A tryptophan sits in a loop of the target, on a surface it shares with a cluster of glutamates and a lone arginine. The target is the nitrite reductase (NADH) small subunit/3-phenylpropionate/trans-cinnamate dioxygenase ferredoxin subunit from Methylacidiphilaceae, and its partner is a 67-residue minibinder.

Target sequence: MAKFKCPFKASEIPEGGAKCIELEGKKIAIFCYKGAYYALDDTCPHEGGPLSEGFLEEGEVECPWHGARFSLKTGEVLCGPATKGVTAYHCQKIGEDLEVEI

Starting binder: FDKKRYERPKRTVLRMHAYAKRKFGINDVSYEYIEERTRKFLKDQFYLDEEDIKRMIKELHEEIKNQ

Computed backbone of the complex, before any changes:
Amino acid sequence: MAKFKCPFKASEIPEGGAKCIELEGKKIAIFCYKGAYYALDDTCPHEGGPLSEGFLEEGEVECPWHGARFSLKTGEVLCGPATKGVTAYHCQKIGEDLEVEI
Amino acid sequence: FDKKRYERPKRTVLRMHAYAKRKFGINDVSYEYIEERTRKFLKDQFYLDEEDIKRMIKELHEEIKNQ
Repeated sequence: MAKFKCPFKASEIPEGGAKCIELEGKKIAIFCYKGAYYALDDTCPHEGGPLSEGFLEEGEVECPWHGARFSLKTGEVLCGPATKGVTAYHCQKIGEDLEVEI
Repeated sequence: FDKKRYERPKRTVLRMHAYAKRKFGINDVSYEYIEERTRKFLKDQFYLDEEDIKRMIKELHEEIKNQ
């Protein structure tokens, strides 16, 4: 596993918001939810909807295209139409920076 | 009819509609469009019964139409 510093500060992601970045050829969504930071694959496995543009609620992200839900902590699919989850990456705030392990 | 149970499904539909409008310029607010787009979602993802689906679609149509 390798650690990467995001090209933006943690403060650039407001509570309930997200940013999409590309790290090592992967599109990764970074979320801020209830003061904690989470990283998931950005691409919804159903039809490719961008999870970074989704809606955060109850520890889950809802894909904005068709409402599939995934756990922010584990990437596990919780509600269809997606039938499989996404990869969750360890993400933590270090000072003002965000670090993601891929 | 427990309004708390349906608050999240309603928020999700409204957010998906706003996203489609903002991102793709979709402005159809007819009852037929909203019912077609919403019915399957409410049934399949929130497992609402037909009476609740009918009630929710009527409410959603009114809210979306009056935005």

Every structure and binding outcome here is predicted, and none is measured. Each trial mutates the template, meaning the best design so far.

What happens when Arg11Lys swaps one positive side chain for another in the binder's first helix? Predicted binding is essentially unchanged. Lysine keeps the salt bridge to target Glu57, so either residue seems able to supply the charge. The template keeps its arginine.

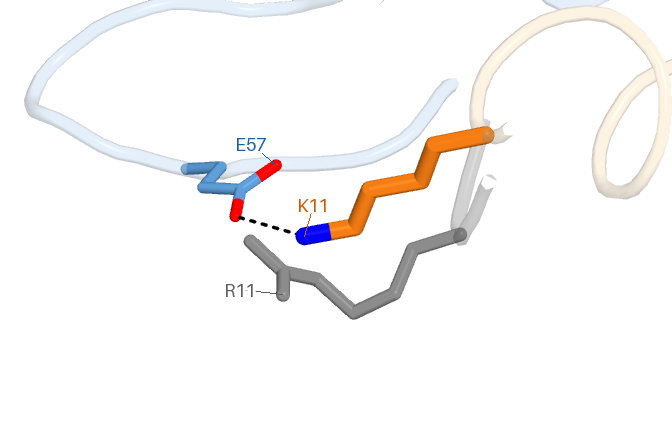
Arg11Lys beside target Glu57, with the old side chain gray, the new one orange and the target blue. These views use one predicted model apiece and draw its polar contacts as dashes; the text follows the consensus of the predictions, so the two can differ.

How does the first helix take Arg8Trp with Tyr19Ile? The pair is predicted to weaken binding greatly and is discarded. In the template, Arg8 forms salt bridges with target Glu58, Glu60 and Glu62, while Tyr19 hydrogen-bonds to target Glu53 and lies against Pro64 and Trp65. The variant cannot be placed reliably, and the lost charge, the lost ring or both could be responsible.

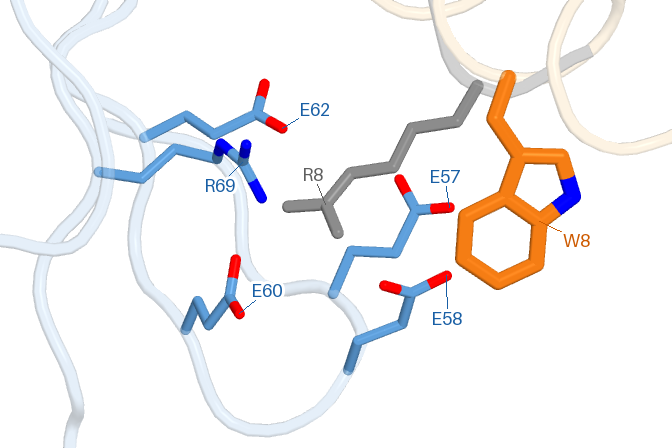
Arg8Trp laid onto the template's pose, with target Glu57, Glu58, Glu60, Glu62 and Arg69.

What about Met16Phe in that helix, with Gln45Val in a binder loop? These mutations are predicted to destabilize the complex severely, so the template stands. Met16 normally rests on target His66, and Gln45 hydrogen-bonds to the target backbone at His66 and Gly80. Valine's side chain cannot make such bonds, and a rigid ring may fit less readily than methionine, but there is no dependable pose to check either idea.

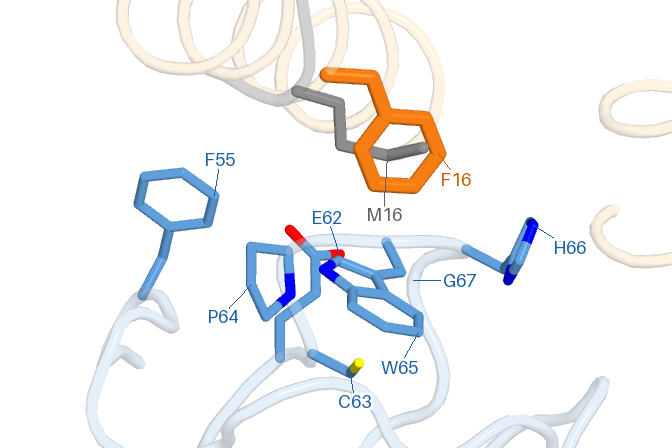
Met16Phe with target Phe55 and the stretch from Glu62 to Gly67.

Does Leu48Tyr, also at a loop position, make a difference? The variant is predicted to bind far more tightly and becomes the template. Neither leucine nor tyrosine holds a steady contact with the target. Elsewhere, binder Arg8 gains a hydrogen bond to the backbone of target Glu57, and binder Asp44 meets target Pro81, while Gln45 stops resting on target Gly80. The effect may be indirect, perhaps through the loop's shape.

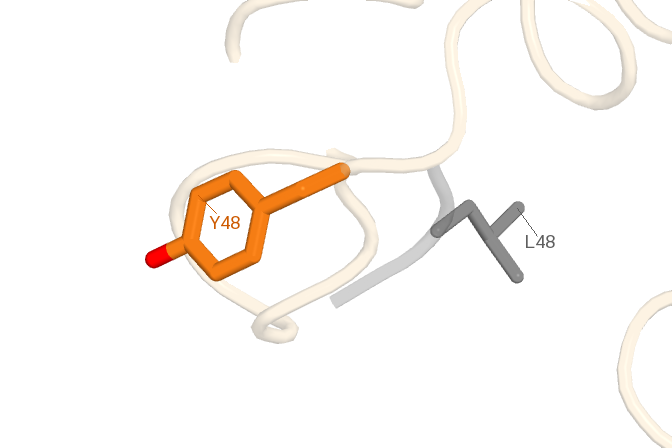
Leu48Tyr, with the old binder laid onto the new pose and no target residue near enough to draw.

What if Arg11Lys is combined with Phe24Tyr, farther along the first helix? Together they are predicted to impair binding sharply, and neither is kept. Lys11 still pairs with target Glu57, and Tyr24 hydrogen-bonds to target Trp65, which phenylalanine only grazes. However, binder Arg8 loses its backbone hydrogen bond and its packing against target Glu57 and Glu58. Since Arg11Lys is neutral in the starting design, suspicion falls on Tyr24 or the combination.

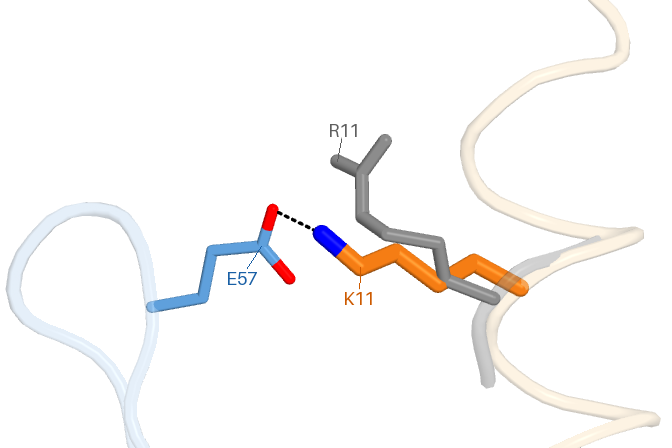
Arg11Lys next to target Glu57.

How do Arg8Asp and Arg11Tyr fare together? Predicted binding is much weaker, and the template stays. Both positions lose steady contact with the target, giving up their salt bridges, and the binder shifts. Binder Arg5 now reaches target Glu60, but Arg15 comes near the like charge of target Arg69. Removing positive charges and adding a negative one probably suits this acidic patch poorly.

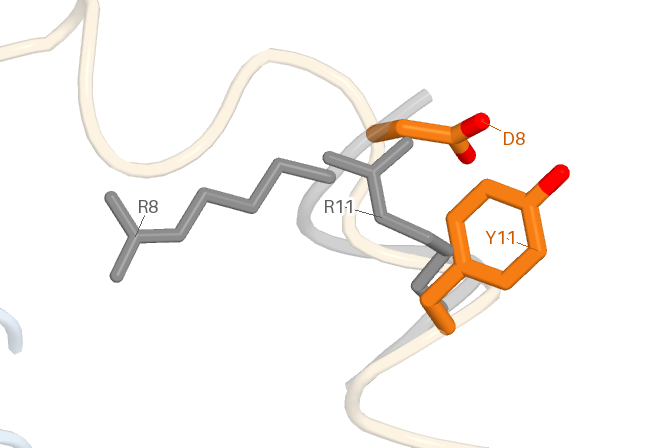
Arg8Asp and Arg11Tyr, with the old binder laid onto the new pose and no target residue within drawing range.

What does Arg15Ile do alone, in the middle of the first helix? It is predicted to destabilize the complex greatly and is dropped. Arg15 lies against target Phe55 while bridging to Glu57 and Glu62, whereas the variant yields no trustworthy pose. Short, uncharged isoleucine presumably cannot replace that combination of reach and charge.

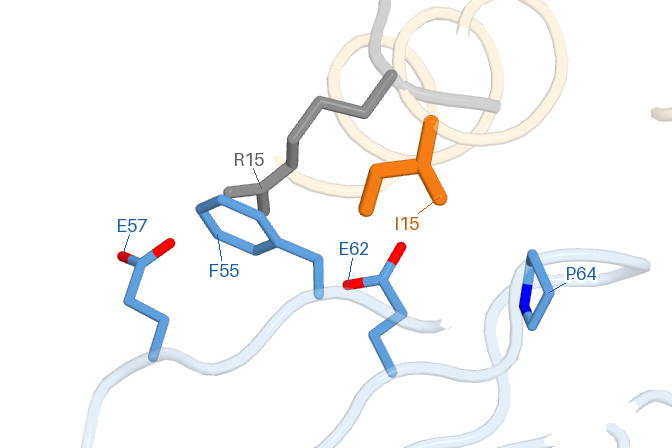
Arg15Ile with target Phe55, Glu57, Glu62 and Pro64.

What follows from Pro9Asn and Phe24Trp, toward opposite ends of the same helix? They are predicted to strengthen binding substantially, and both enter the template. Pro9 has no steady target partner, but Asn9 hydrogen-bonds to target Arg69, as binder Thr12 now does too. Trp24 turns a glancing touch on target Trp65 into ring packing. Binder Lys40 also settles against target His66, although the Asp44 packing and the Gln45 bond to target Gly80 are lost. Replacing proline may ease the helix, and the broader ring may cover Trp65 better, but the credit cannot be divided.

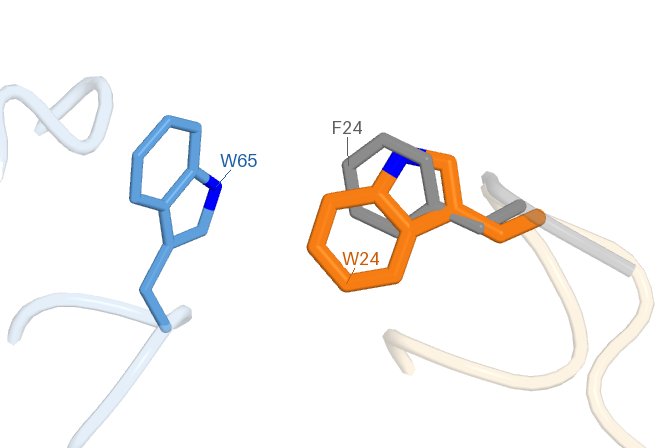
Phe24Trp beside target Trp65.

What happens when Tyr19Phe removes a hydroxyl from the binder? Predicted binding holds about level, and Tyr19 stays. The hydrogen bond to target Glu53 disappears, but the ring still lies against Glu53, Pro64 and Trp65. This suggests that the hydroxyl adds little to what the ring provides.

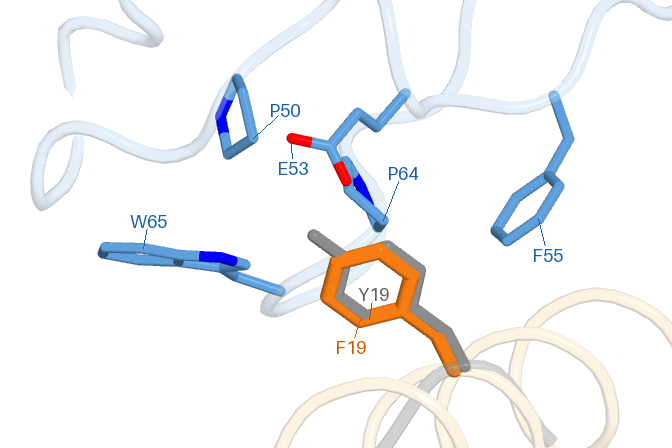
Tyr19Phe among target Pro50, Glu53, Phe55, Pro64 and Trp65.

Does Lys21Arg, in the first helix, matter? It is predicted to weaken binding and is set aside. Neither residue keeps a target contact. Binder Arg15 loses its salt bridge to target Glu62 and Lys40 its packing on target His66, while binder Gln45 and Phe46 gain packing. The contacts do not explain how position 21 brings this about.

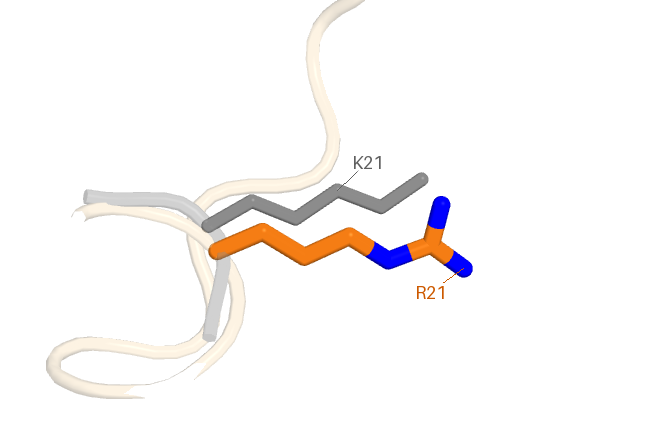
Lys21Arg, with no target residue close enough to show.

How does the binder's second helix respond to Phe41His? The complex is predicted to be about as stable as before, so Phe41 remains. Phenylalanine covers target Gly67 and Cys79. Histidine keeps the Gly67 contact, gives up Cys79 and hydrogen-bonds to the backbone of His66, in what looks like an even trade.

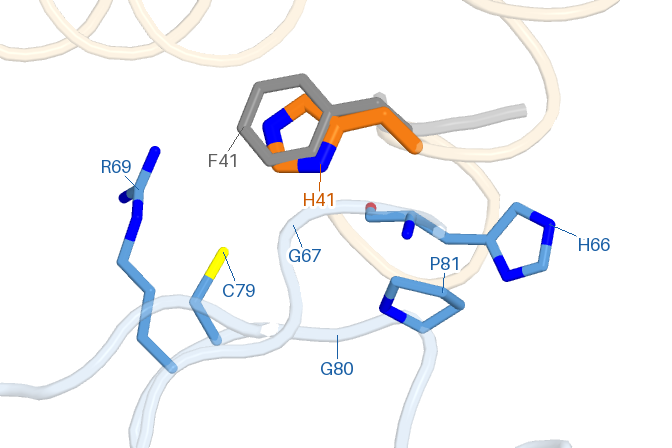
Phe41His with target His66, Gly67, Arg69, Cys79, Gly80 and Pro81.

And Lys40His in that helix, with Asp44Glu in the following loop? This pair is predicted to impair binding and is not carried forward. Lys40 forms a salt bridge with target Glu47 and both hydrogen-bonds to and leans on His66, whereas histidine merely brushes His66. Glu44 loses aspartate's faint touch on target Pro81. Losing the lysine's contacts is a plausible cause, though it is not tested alone.

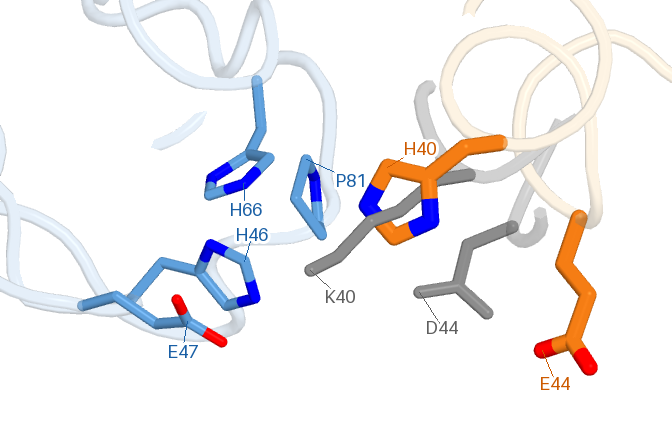
Lys40His and Asp44Glu with target His46, Glu47, His66 and Pro81.

What comes of Met16Ser with Tyr19Leu, back in the first helix? The variant is predicted to bind far more weakly, leaving the template unchanged. No reliable pose emerges. Met16 and Tyr19 together cover the target loop from Pro64 to His66, and the smaller replacements may leave it poorly covered.

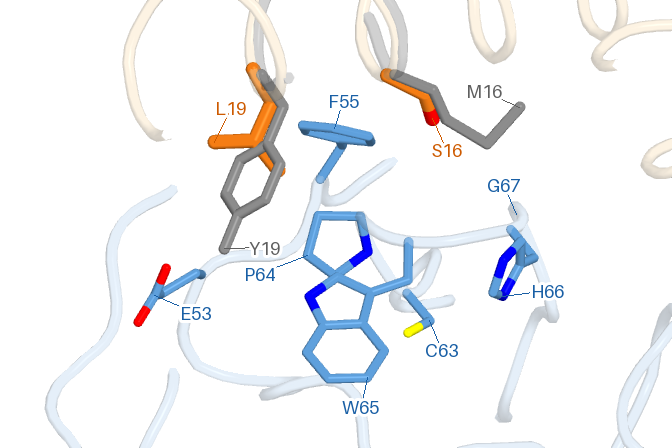
Met16Ser and Tyr19Leu laid onto the template's pose, with target Glu53, Phe55 and Cys63 through Gly67.

What if Thr12Arg adds a positive charge to that helix? It is predicted to destabilize the complex markedly, so threonine stays. Thr12 hydrogen-bonds to both target Glu62 and Arg69. Arginine gains a salt bridge to Glu62 and a hydrogen bond to the Gly67 backbone, but sits near the positive Arg69, and binder Arg8 loses its backbone bond and its packing on target Glu57 and Glu58. Repulsion and crowding probably outweigh the gains.

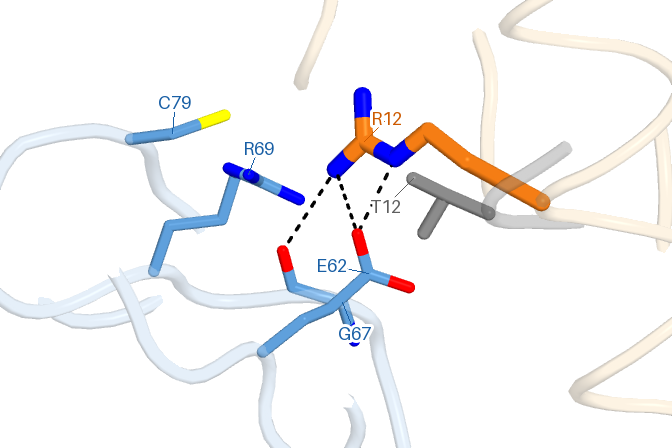
Thr12Arg with target Glu62, Gly67, Arg69 and Cys79.

How does the binder fare with Phe41Ile and Asp44Lys? They are predicted to weaken binding greatly, and both are left out. Isoleucine only skims target His66, where the ring rests on Gly67 and Cys79. Lys44 finds no steady partner in place of aspartate's light touch on target Pro81, and binder Lys40 loses its packing on His66. A flat ring at position 41 may matter, given that histidine is tolerated, but Lys44 could share the blame.

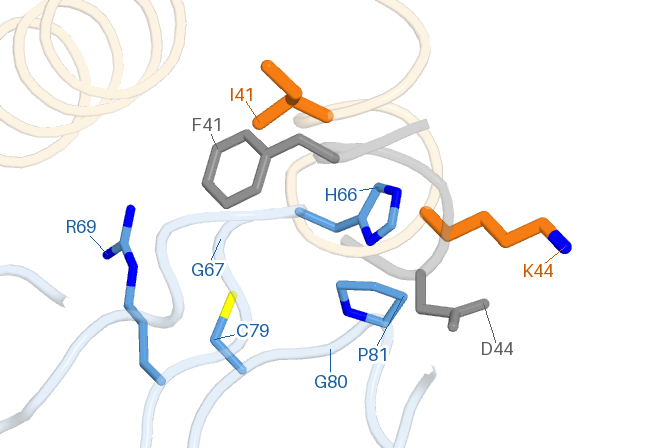
Phe41Ile and Asp44Lys with target His66, Gly67, Arg69 and Cys79 through Pro81.

What is the effect of Arg8Asn with Arg15Phe? The pair is predicted to impair binding severely and is rejected. Asn8 hardly reaches target Arg69, and although Phe15 nestles against target Gly54, Phe55 and Pro64, both positions lose their salt bridges. Extra packing apparently cannot replace charge pairing here.

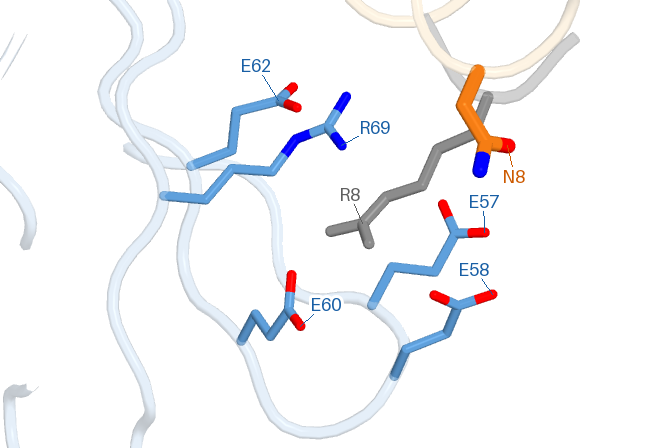
Arg8Asn with target Glu57, Glu58, Glu60, Glu62 and Arg69.

The best design overall carries Pro9Asn, Phe24Trp and Leu48Tyr. It is predicted to bind far more tightly than the starting binder, with a confidently modelled interface.

Final binder: FDKKRYERNKRTVLRMHAYAKRKWGINDVSYEYIEERTRKFLKDQFYYDEEDIKRMIKELHEEIKNQ

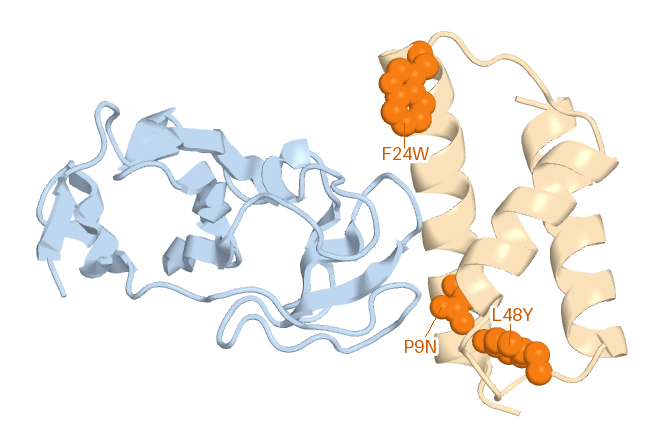
The final complex, with the target pale blue, the binder pale orange and the side chains that differ from the start as orange spheres.

The predictions favor a binder that meets the target's glutamates with long, positive side chains: arginine at positions 8 and 15, and arginine or lysine at 11. Binder Lys23 and Lys40 add salt bridges to target Glu53 and Glu47. Near target Arg69, the best design uses small, neutral hydrogen-bonding residues, Asn9 and Thr12.

Along the target loop from Pro64 to Gly67, the favored binder offers Met16, tyrosine or phenylalanine at 19, Trp24 (tested only together with Asn9), and phenylalanine or histidine at 41. Tyr48 improves predicted binding without steadily touching the target. The predictions argue against stripping charge from positions 8 and 15, placing arginine at 12, trading the loop-covering residues for small or branched ones, and assuming that a position without target contacts is free to change.